Side-chain changes in a minibinder against a fungal hemerythrin-like protein

The binder covers a largely helical surface of its target, a fungal hemerythrin-like domain-containing protein. This surface combines exposed aromatic and aliphatic side chains with charged patches and a long loop, and it extends to the target's C-terminal tail.

Target sequence: MPTISDSVKKDHRELETFHNQIINADNDITKTRFQNQFVWELARHSIGEELLLYPEFEKHLADGKERADKDRKQHQKAKEQLAEFQSMKPTDPEFLPTVNSLMSNLHKHMQEEEADDLPALESAISSQDSEKLSESFKRTKMFVPTRSHPSAPDKPPFETAIGLMTAPIDKIGDMFRKFP

The binder has 75 residues in four helices and starts as: DVQELLSKMTPEGKRLFRKLVNAIAAGDKKAAAKALDELAKYAEKHADEEEFESLFFLSNIILIAGYLDRARRSQ

Predicted complex (target, then binder):
């Protein structure tokens, strides 16, 4: 059974792969596809950490609030860079510098999390509780194939759905409140 | 395409999805986490494959939109 550390590290390695795919793409259409996948996966990963993982630092570690606040601040910076990157086209001269700067900051965050915060949490909780947290983390992302739904999508959204990801949340909320 | 996805949800799936949407729009992280956990458990146990896919796509879209919108507003 995967631990929470196993699941977070797997996400980190996948994010590194998506970044490399952006860099190595041989045309703008493919760069845009990998850009969208990177935005999708990084946002989902960060949301899962903020909703589930960081509260567990606060709950189980003596310095958990300090650790969680530091991680949230690093996430806020990454969020700002990600929102900027999402609005760019591969033809923008700042396209690669922006995603590379974002990934450099993210990589530092990931290394600190993997080397310090996650081992501290694993030492403070049972392996069974770590496995339960890992399962909850995967469910929160909802794009991970599950035992009950092994054929669930694990790919980025349709192109029309990507426009919704850039819309103001109040406008999207109004749209969904109008359906029966 | 979005309307097609919505049409595949049951009334209970729609109710739970609206709870998530409302929590995200309000910026209430605690409510969002609770709504998401409830929706995810519903989807795992009760959704058929079409509803599961619809909830999968739309829930992640709303989560990401809220995440990025808050980043833009904080600048």
């Amino acid at each position: 059974m995967p631990t929470i550390s196993d699941s977070v590290k797997k996400d980190h390695r996948e994010l590194e792969t998506f970044h490399n795919q952006i860099i190595n793409a041989d045309n703008d259409i493919t760069k845009t596809r990998f850009q969208n996948q990177f935005v999708w996966e990084l946002a989902r990963h960060s949301i899962g950490e903020e909703l589930l993982l960081y509260p567990e630092f606060e709950k189980h570690l003596a310095d958990g609030k300090e650790r969680a606040d530091k991680d949230r601040k690093q996430h806020q910076k990454a969020k700002e860079q990600l929102a900027e990157f999402q609005s760019m086209k591969p033809t923008d001269p700042e396209f690669l510098p922006t995603v590379n700067s974002l990934m450099s900051n993210l990589h530092k965050h990931m290394q600190e999390e993997e080397a310090d915060d996650l081992p501290a949490l694993e030492s403070a909780i049972s392996s069974q509780d770590s496995e339960k947290l890992s399962e909850s983390f995967k469910r929160t992302k909802m794009f991970v194939p599950t035992r009950s739904h092994p054929s669930a999508p694990d790919k980025p959204p349709f192109e029309t759905a990507i426009g919704l990801m850039t819309a103001p949340i109040d406008k999207i909320g109004d749209m969904f409140r109008k359906f029966p | 395409d979005v309307q097609e996805l919505l049409s595949k949800m049951t009334p209970e799936g729609k109710r739970l999805f609206r709870k998530l949407v409302n929590a995200i729009a309000a910026g209430d992280k605690k409510a969002a986490a609770k709504a998401l956990d409830e929706l995810a458990k519903y989807a795992e146990k009760h959704a058929d494959e079409e509803e599961f896919e619809s909830l999968f796509f739309l829930s992640n879209i709303i989560l990401i939109a809220g995440y990025l919108d808050r980043a833009r507003r904080s600048q």

All structures and binding outcomes here come from computation, and none is measured. Each mutant is built on the best design so far and compared with it, and mutations always refer to the binder.

The first mutant pairs I24->V with L58->Q and is expected to be a much weaker binder. In the starting design, I24 on helix 2 rests against target I169, and L58 on helix 4 against target F176. The mutant cannot be placed reliably on the target. Putting a polar amide beside a phenylalanine ring may cost more than shortening isoleucine, but this pair does not separate the effects.

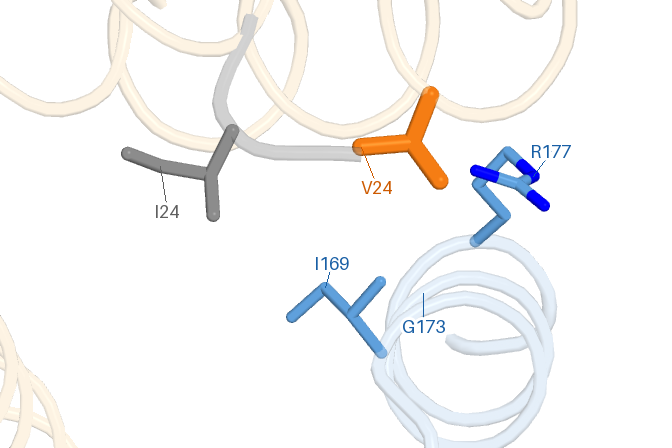
I24->V is overlaid on the earlier pose near target I169, G173 and R177, with the old side chain gray, the new one orange and target residues blue. These views use one predicted model apiece and draw its polar contacts as dashes; the text goes by what most predictions agree on, which may be fewer bonds.

Y67->R, on helix 4, comes out far behind in the prediction. The tyrosine lies against target A43, S46, I47 and K79 and hydrogen bonds to S46, whereas arginine leaves the binding arrangement uncertain. A likely reason is that it removes a flat packing surface and brings positive charge close to target K79.

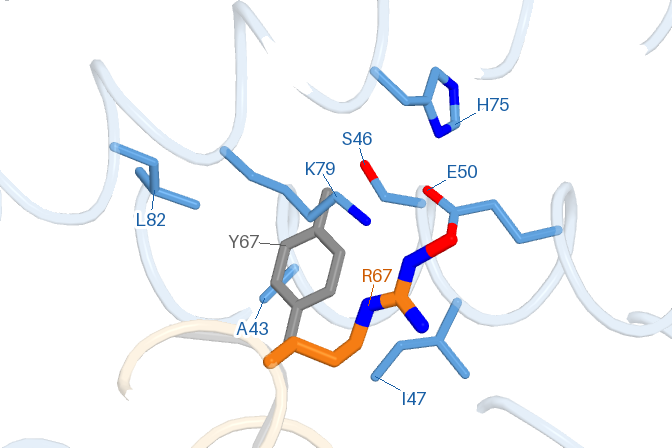
Y67->R is shown among target A43, S46, I47, E50 and K79.

K14->R, on helix 2, is predicted to boost binding and is carried forward. The lysine sits against target P180, which the arginine only grazes, so the local contacts do not explain the gain. Elsewhere, binder Y67 acquires a hydrogen bond to target E50.

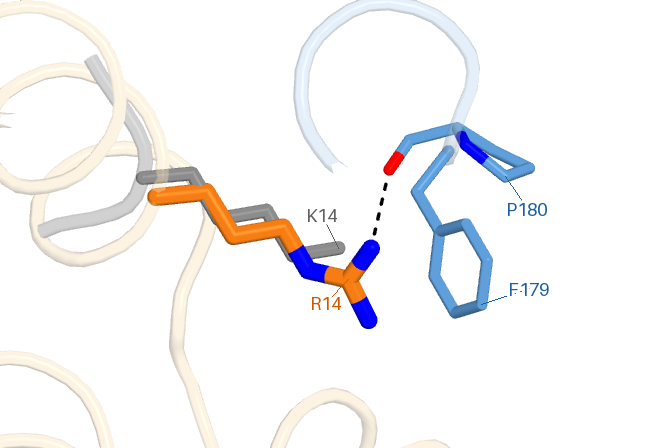
K14->R is shown beside target F179 and P180.

Together, V2->L and I62->R are expected to reduce affinity sharply. V2 on helix 1 touches target L164 and F176, while I62 on helix 4 meets target I172 and F176. No dependable complex emerges for the mutant. Burying a charge in this greasy patch is plausibly costly, although the larger residue at position 2 may contribute.

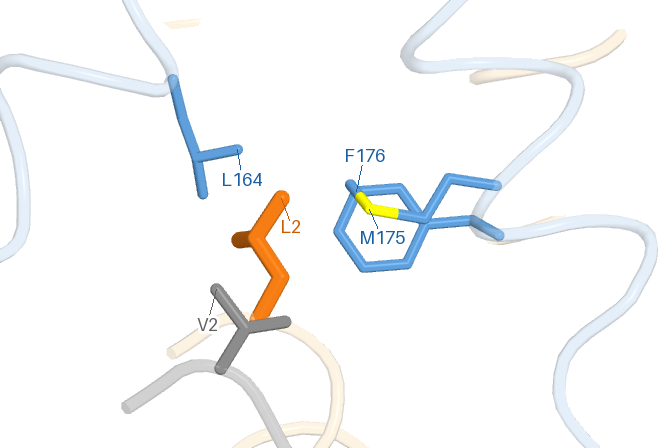
V2->L is overlaid on the earlier pose near target L164, M175 and F176.

L58->Y is predicted to diminish binding greatly. Leucine's contact with target F176 gives way to a complex too uncertain to interpret. Tyrosine is bulkier and carries a hydroxyl, so this result and the earlier glutamine mutant both fit a preference for a medium-sized, nonpolar side chain.

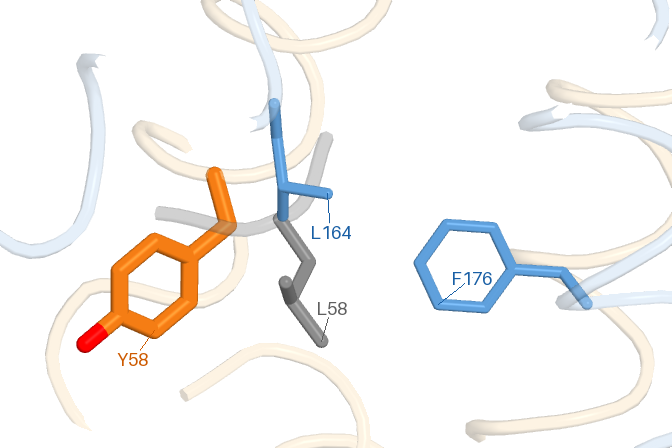
L58->Y is overlaid on the earlier pose near target L164 and F176.

With F52->I and F56->L, both on helix 4, the mutant comes out behind in the prediction. F52 lies against target H149 and A152, and F56 reaches target W40, M142, P153 and D154. Isoleucine keeps no consistent contact, leucine only brushes target M142 and F143, and binder A43 loses its backbone hydrogen bond to target H149. The broad rings probably span the gap to the target's loop better than these smaller side chains.

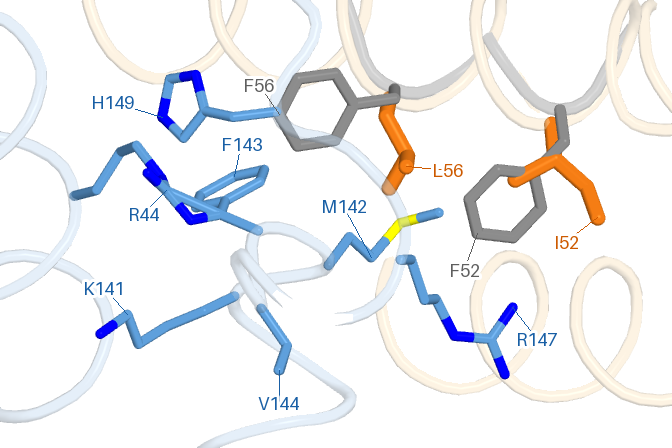
F52->I and F56->L are shown with target M142, F143, V144, R147 and H149.

Combining K29->F with F57->R is expected to give a weaker binder. On helix 3, the new phenylalanine retains the lysine's contact with target L51 but loses its salt bridge to target E50. On helix 4, F57 leans on target P156 and P157, whereas arginine merely skims target W40. Either the lost charge pair or the lost ring-to-proline packing could account for the decline.

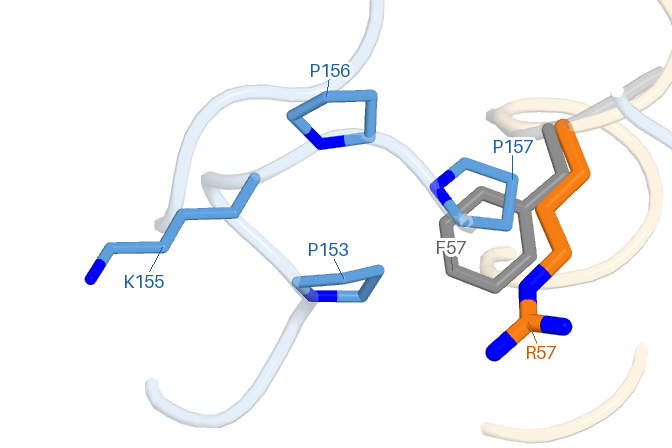
F57->R is shown near target P153, K155, P156 and P157.

A25->L with D37->E is expected to enhance affinity, and both mutations are kept. On helix 2, alanine hardly reaches target I169, while leucine settles against target I169 and G173. On helix 3, either acid forms a salt bridge with target R139. Binder I62 also gains contact with target I169. Leucine may fill the space over a glycine, which has no side chain, but neither mutation is tested alone.

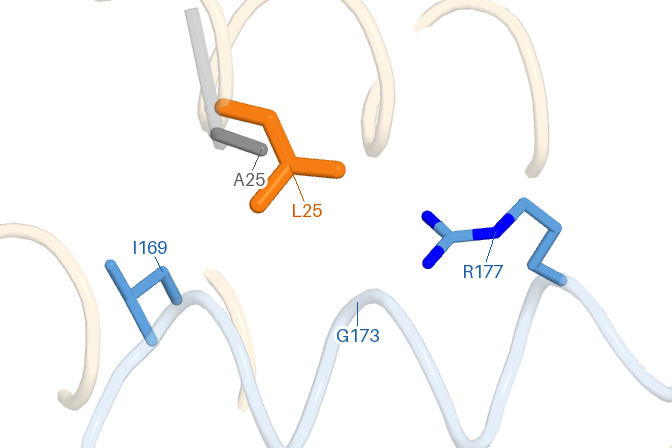
A25->L is shown with target I169, G173 and R177.

I61->A, on helix 4, comes out ahead in the prediction and joins the best design so far. Isoleucine contacts target W40, A161 and L164. Alanine keeps the latter two and adds target M165, while binder F57 now reaches W40. The smaller side chain may let the helix seat more comfortably, with a neighbor taking over the tryptophan contact.

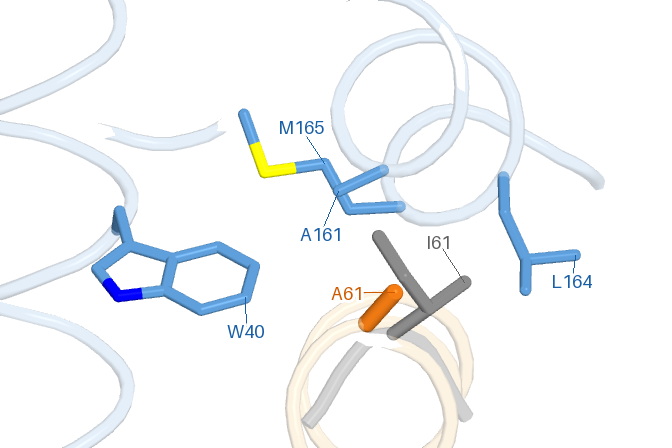
I61->A is shown among target W40, A161, L164 and M165.

The pair R18->Q and R70->E is predicted to boost binding and is also carried forward. On helix 2, R18 hydrogen bonds to the backbone of target F176 and F179, and glutamine retains only the bond to F176. On helix 4, R70 has no lasting partner, whereas glutamate forms a salt bridge with target K79, despite lying near the like-charged target E50. Binder A43 and E44 also gain backbone hydrogen bonds to target R147. The new bridge is a plausible contributor, though its share is unknown.

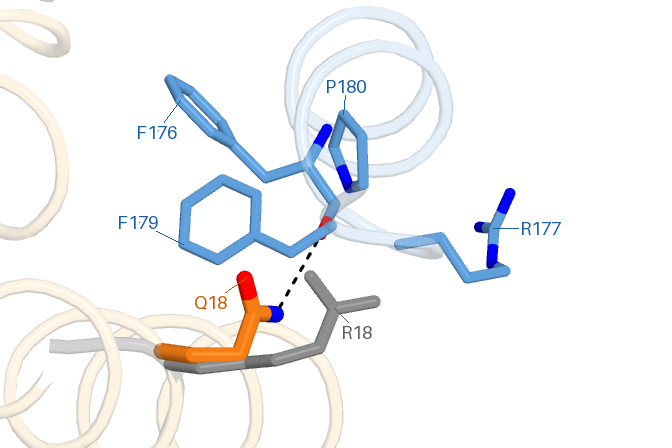
R18->Q is shown beside target F176, R177, F179 and P180.

E37->Y is expected to reduce affinity by a wide margin. Both side chains lie against target R139, but only glutamate makes a salt bridge. Since aspartate forms that bridge too, negative charge appears to be what this position needs.

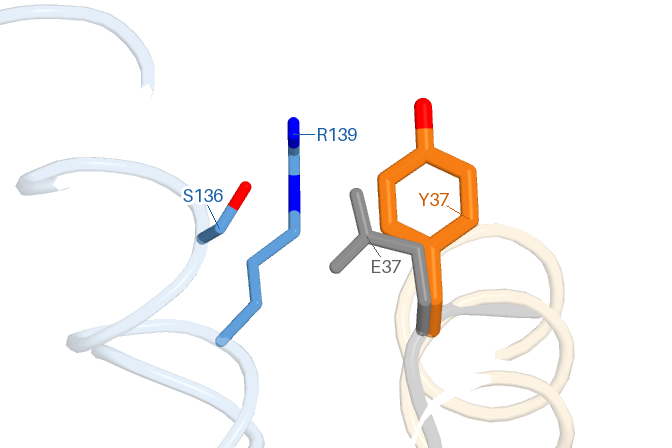
E37->Y is shown with target S136 and R139.

The R14->S mutant is expected to be a weaker binder. Arginine has a glancing contact with target F179, and serine has no regular partner. Farther away, binder V21 loses contact with target F176, and binder N60 its hydrogen bond to the backbone of target K141. Arginine thus ranks above both lysine and serine, for reasons its sparse contacts leave unclear.

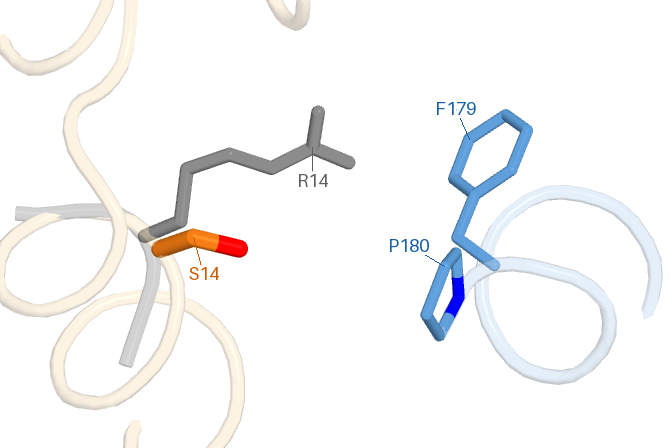
R14->S is shown near target F179 and P180.

F17->I with E44->L comes out far behind in the prediction. Position 17 on helix 2 touches target F176 either way. On helix 3, E44 lies against target V144 and hydrogen bonds through its backbone to target R147, whereas leucine disengages. Binder A43 and E49 also lose their links to R147. This suggests a loosened hold on the loop, although losing the ring at position 17 may matter too.

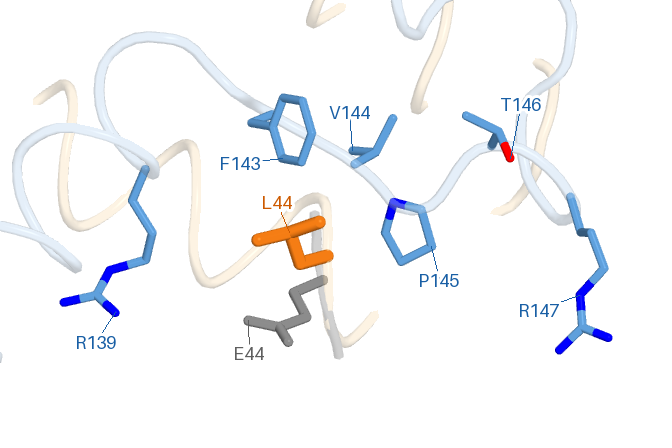
E44->L is shown with target R139 and the loop from F143 to R147.

Introducing L36->Q and I64->E is predicted to diminish binding severely. L36 on helix 3 meets target T140, and I64 on helix 4 nestles among target W40, A43, R44 and M165. The mutant has no well-defined placement. Both mutations put polar groups at packed sites, where shedding water probably costs more than any attraction to target R44 repays.

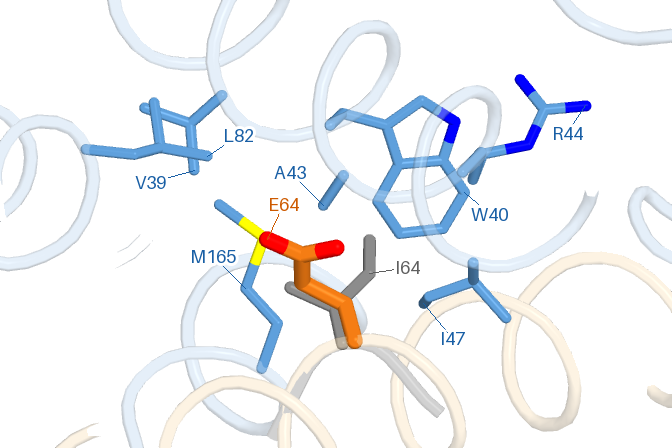
I64->E is overlaid on the earlier pose among target W40, A43, R44, I47 and M165.

L55->F, on helix 4, is expected to make a much weaker binder. Leucine only just reaches target M142. Phenylalanine presses against target F143, but the binder shifts, separating its V2 from target F176 and its L39 from target M142. The added bulk seems to buy a local contact at the expense of the wider fit.

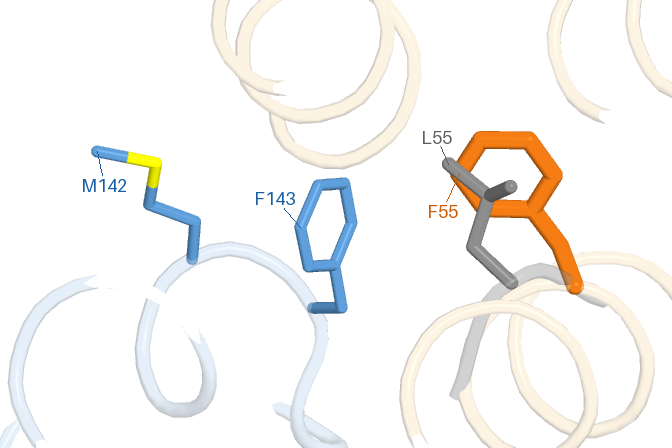
L55->F is shown beside target M142 and F143.

A43->W and E44->S, neighbors on helix 3, together come out behind in the prediction. Tryptophan gains contact with target M142 and V144, while serine gives up glutamate's contact with V144 and only brushes target T146. Neither position retains its backbone hydrogen bond to target R147, and the new packing apparently does not compensate.

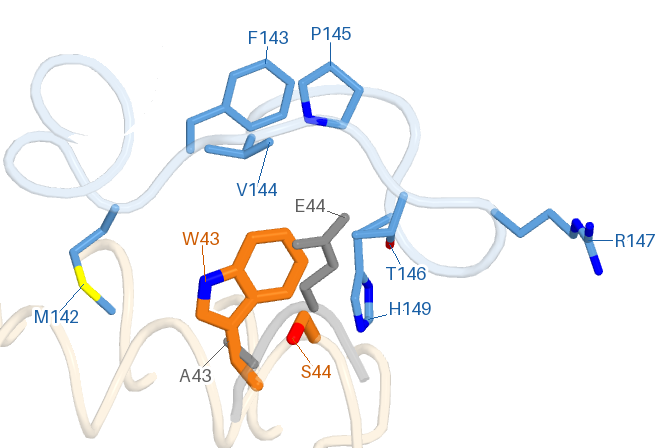
A43->W and E44->S are shown with target M142, V144, T146, R147 and H149.

V2->L combined with L55->F is expected to reduce affinity greatly. Beforehand, V2 rests on target M175 and F176, and L55 lightly touches target M142. Afterward, the binder's position is unresolved. L55->F alone already causes a large predicted loss, so this says little about leucine at position 2.

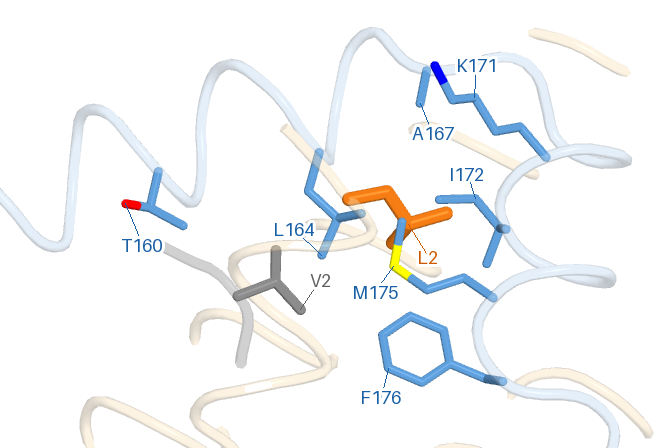
V2->L is overlaid on the earlier pose near target L164, I172, M175 and F176.

The best design overall carries K14->R, R18->Q, A25->L, D37->E, I61->A and R70->E. It comes out far ahead of the start in the prediction, with a confidently modelled interface.

Its sequence is: DVQELLSKMTPEGRRLFQKLVNAILAGDKKAAAKALEELAKYAEKHADEEEFESLFFLSNAILIAGYLDEARRSQ

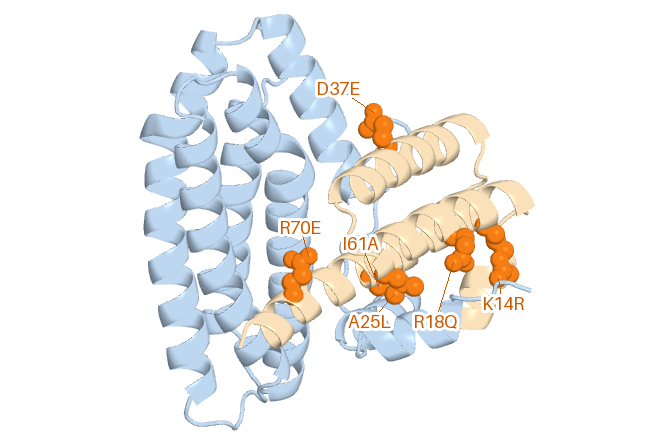
The final complex is shown with the target pale blue, the binder pale orange and side chains that differ from the start as orange spheres.

Against this target, the predictions favor a largely nonpolar face on binder helix 4. Aromatic F52, F56 and F57 line the target's loop and its surroundings, aliphatic L58, I62 and I64 supply hydrophobic bulk, and Y67 lies across target A43, S46 and I47. Size matters by position: alanine is preferred to isoleucine at 61, and leucine to an aromatic ring at 55 and 58.

Around that face, the favored binder has an acid at 37 for target R139, arginine at 14, leucine at 25 over target I169 and G173, and glutamate at 70 near target K79. It also keeps backbone hydrogen bonds from positions 43 and 44 to target R147. Evidence is clearest at binder positions 14, 37, 55, 58, 61 and 67, where mutations are tested singly. The predictions argue against putting polar or charged groups into hydrophobic contacts, removing the charge partner of target R139, and adding bulk that displaces the rest of the interface.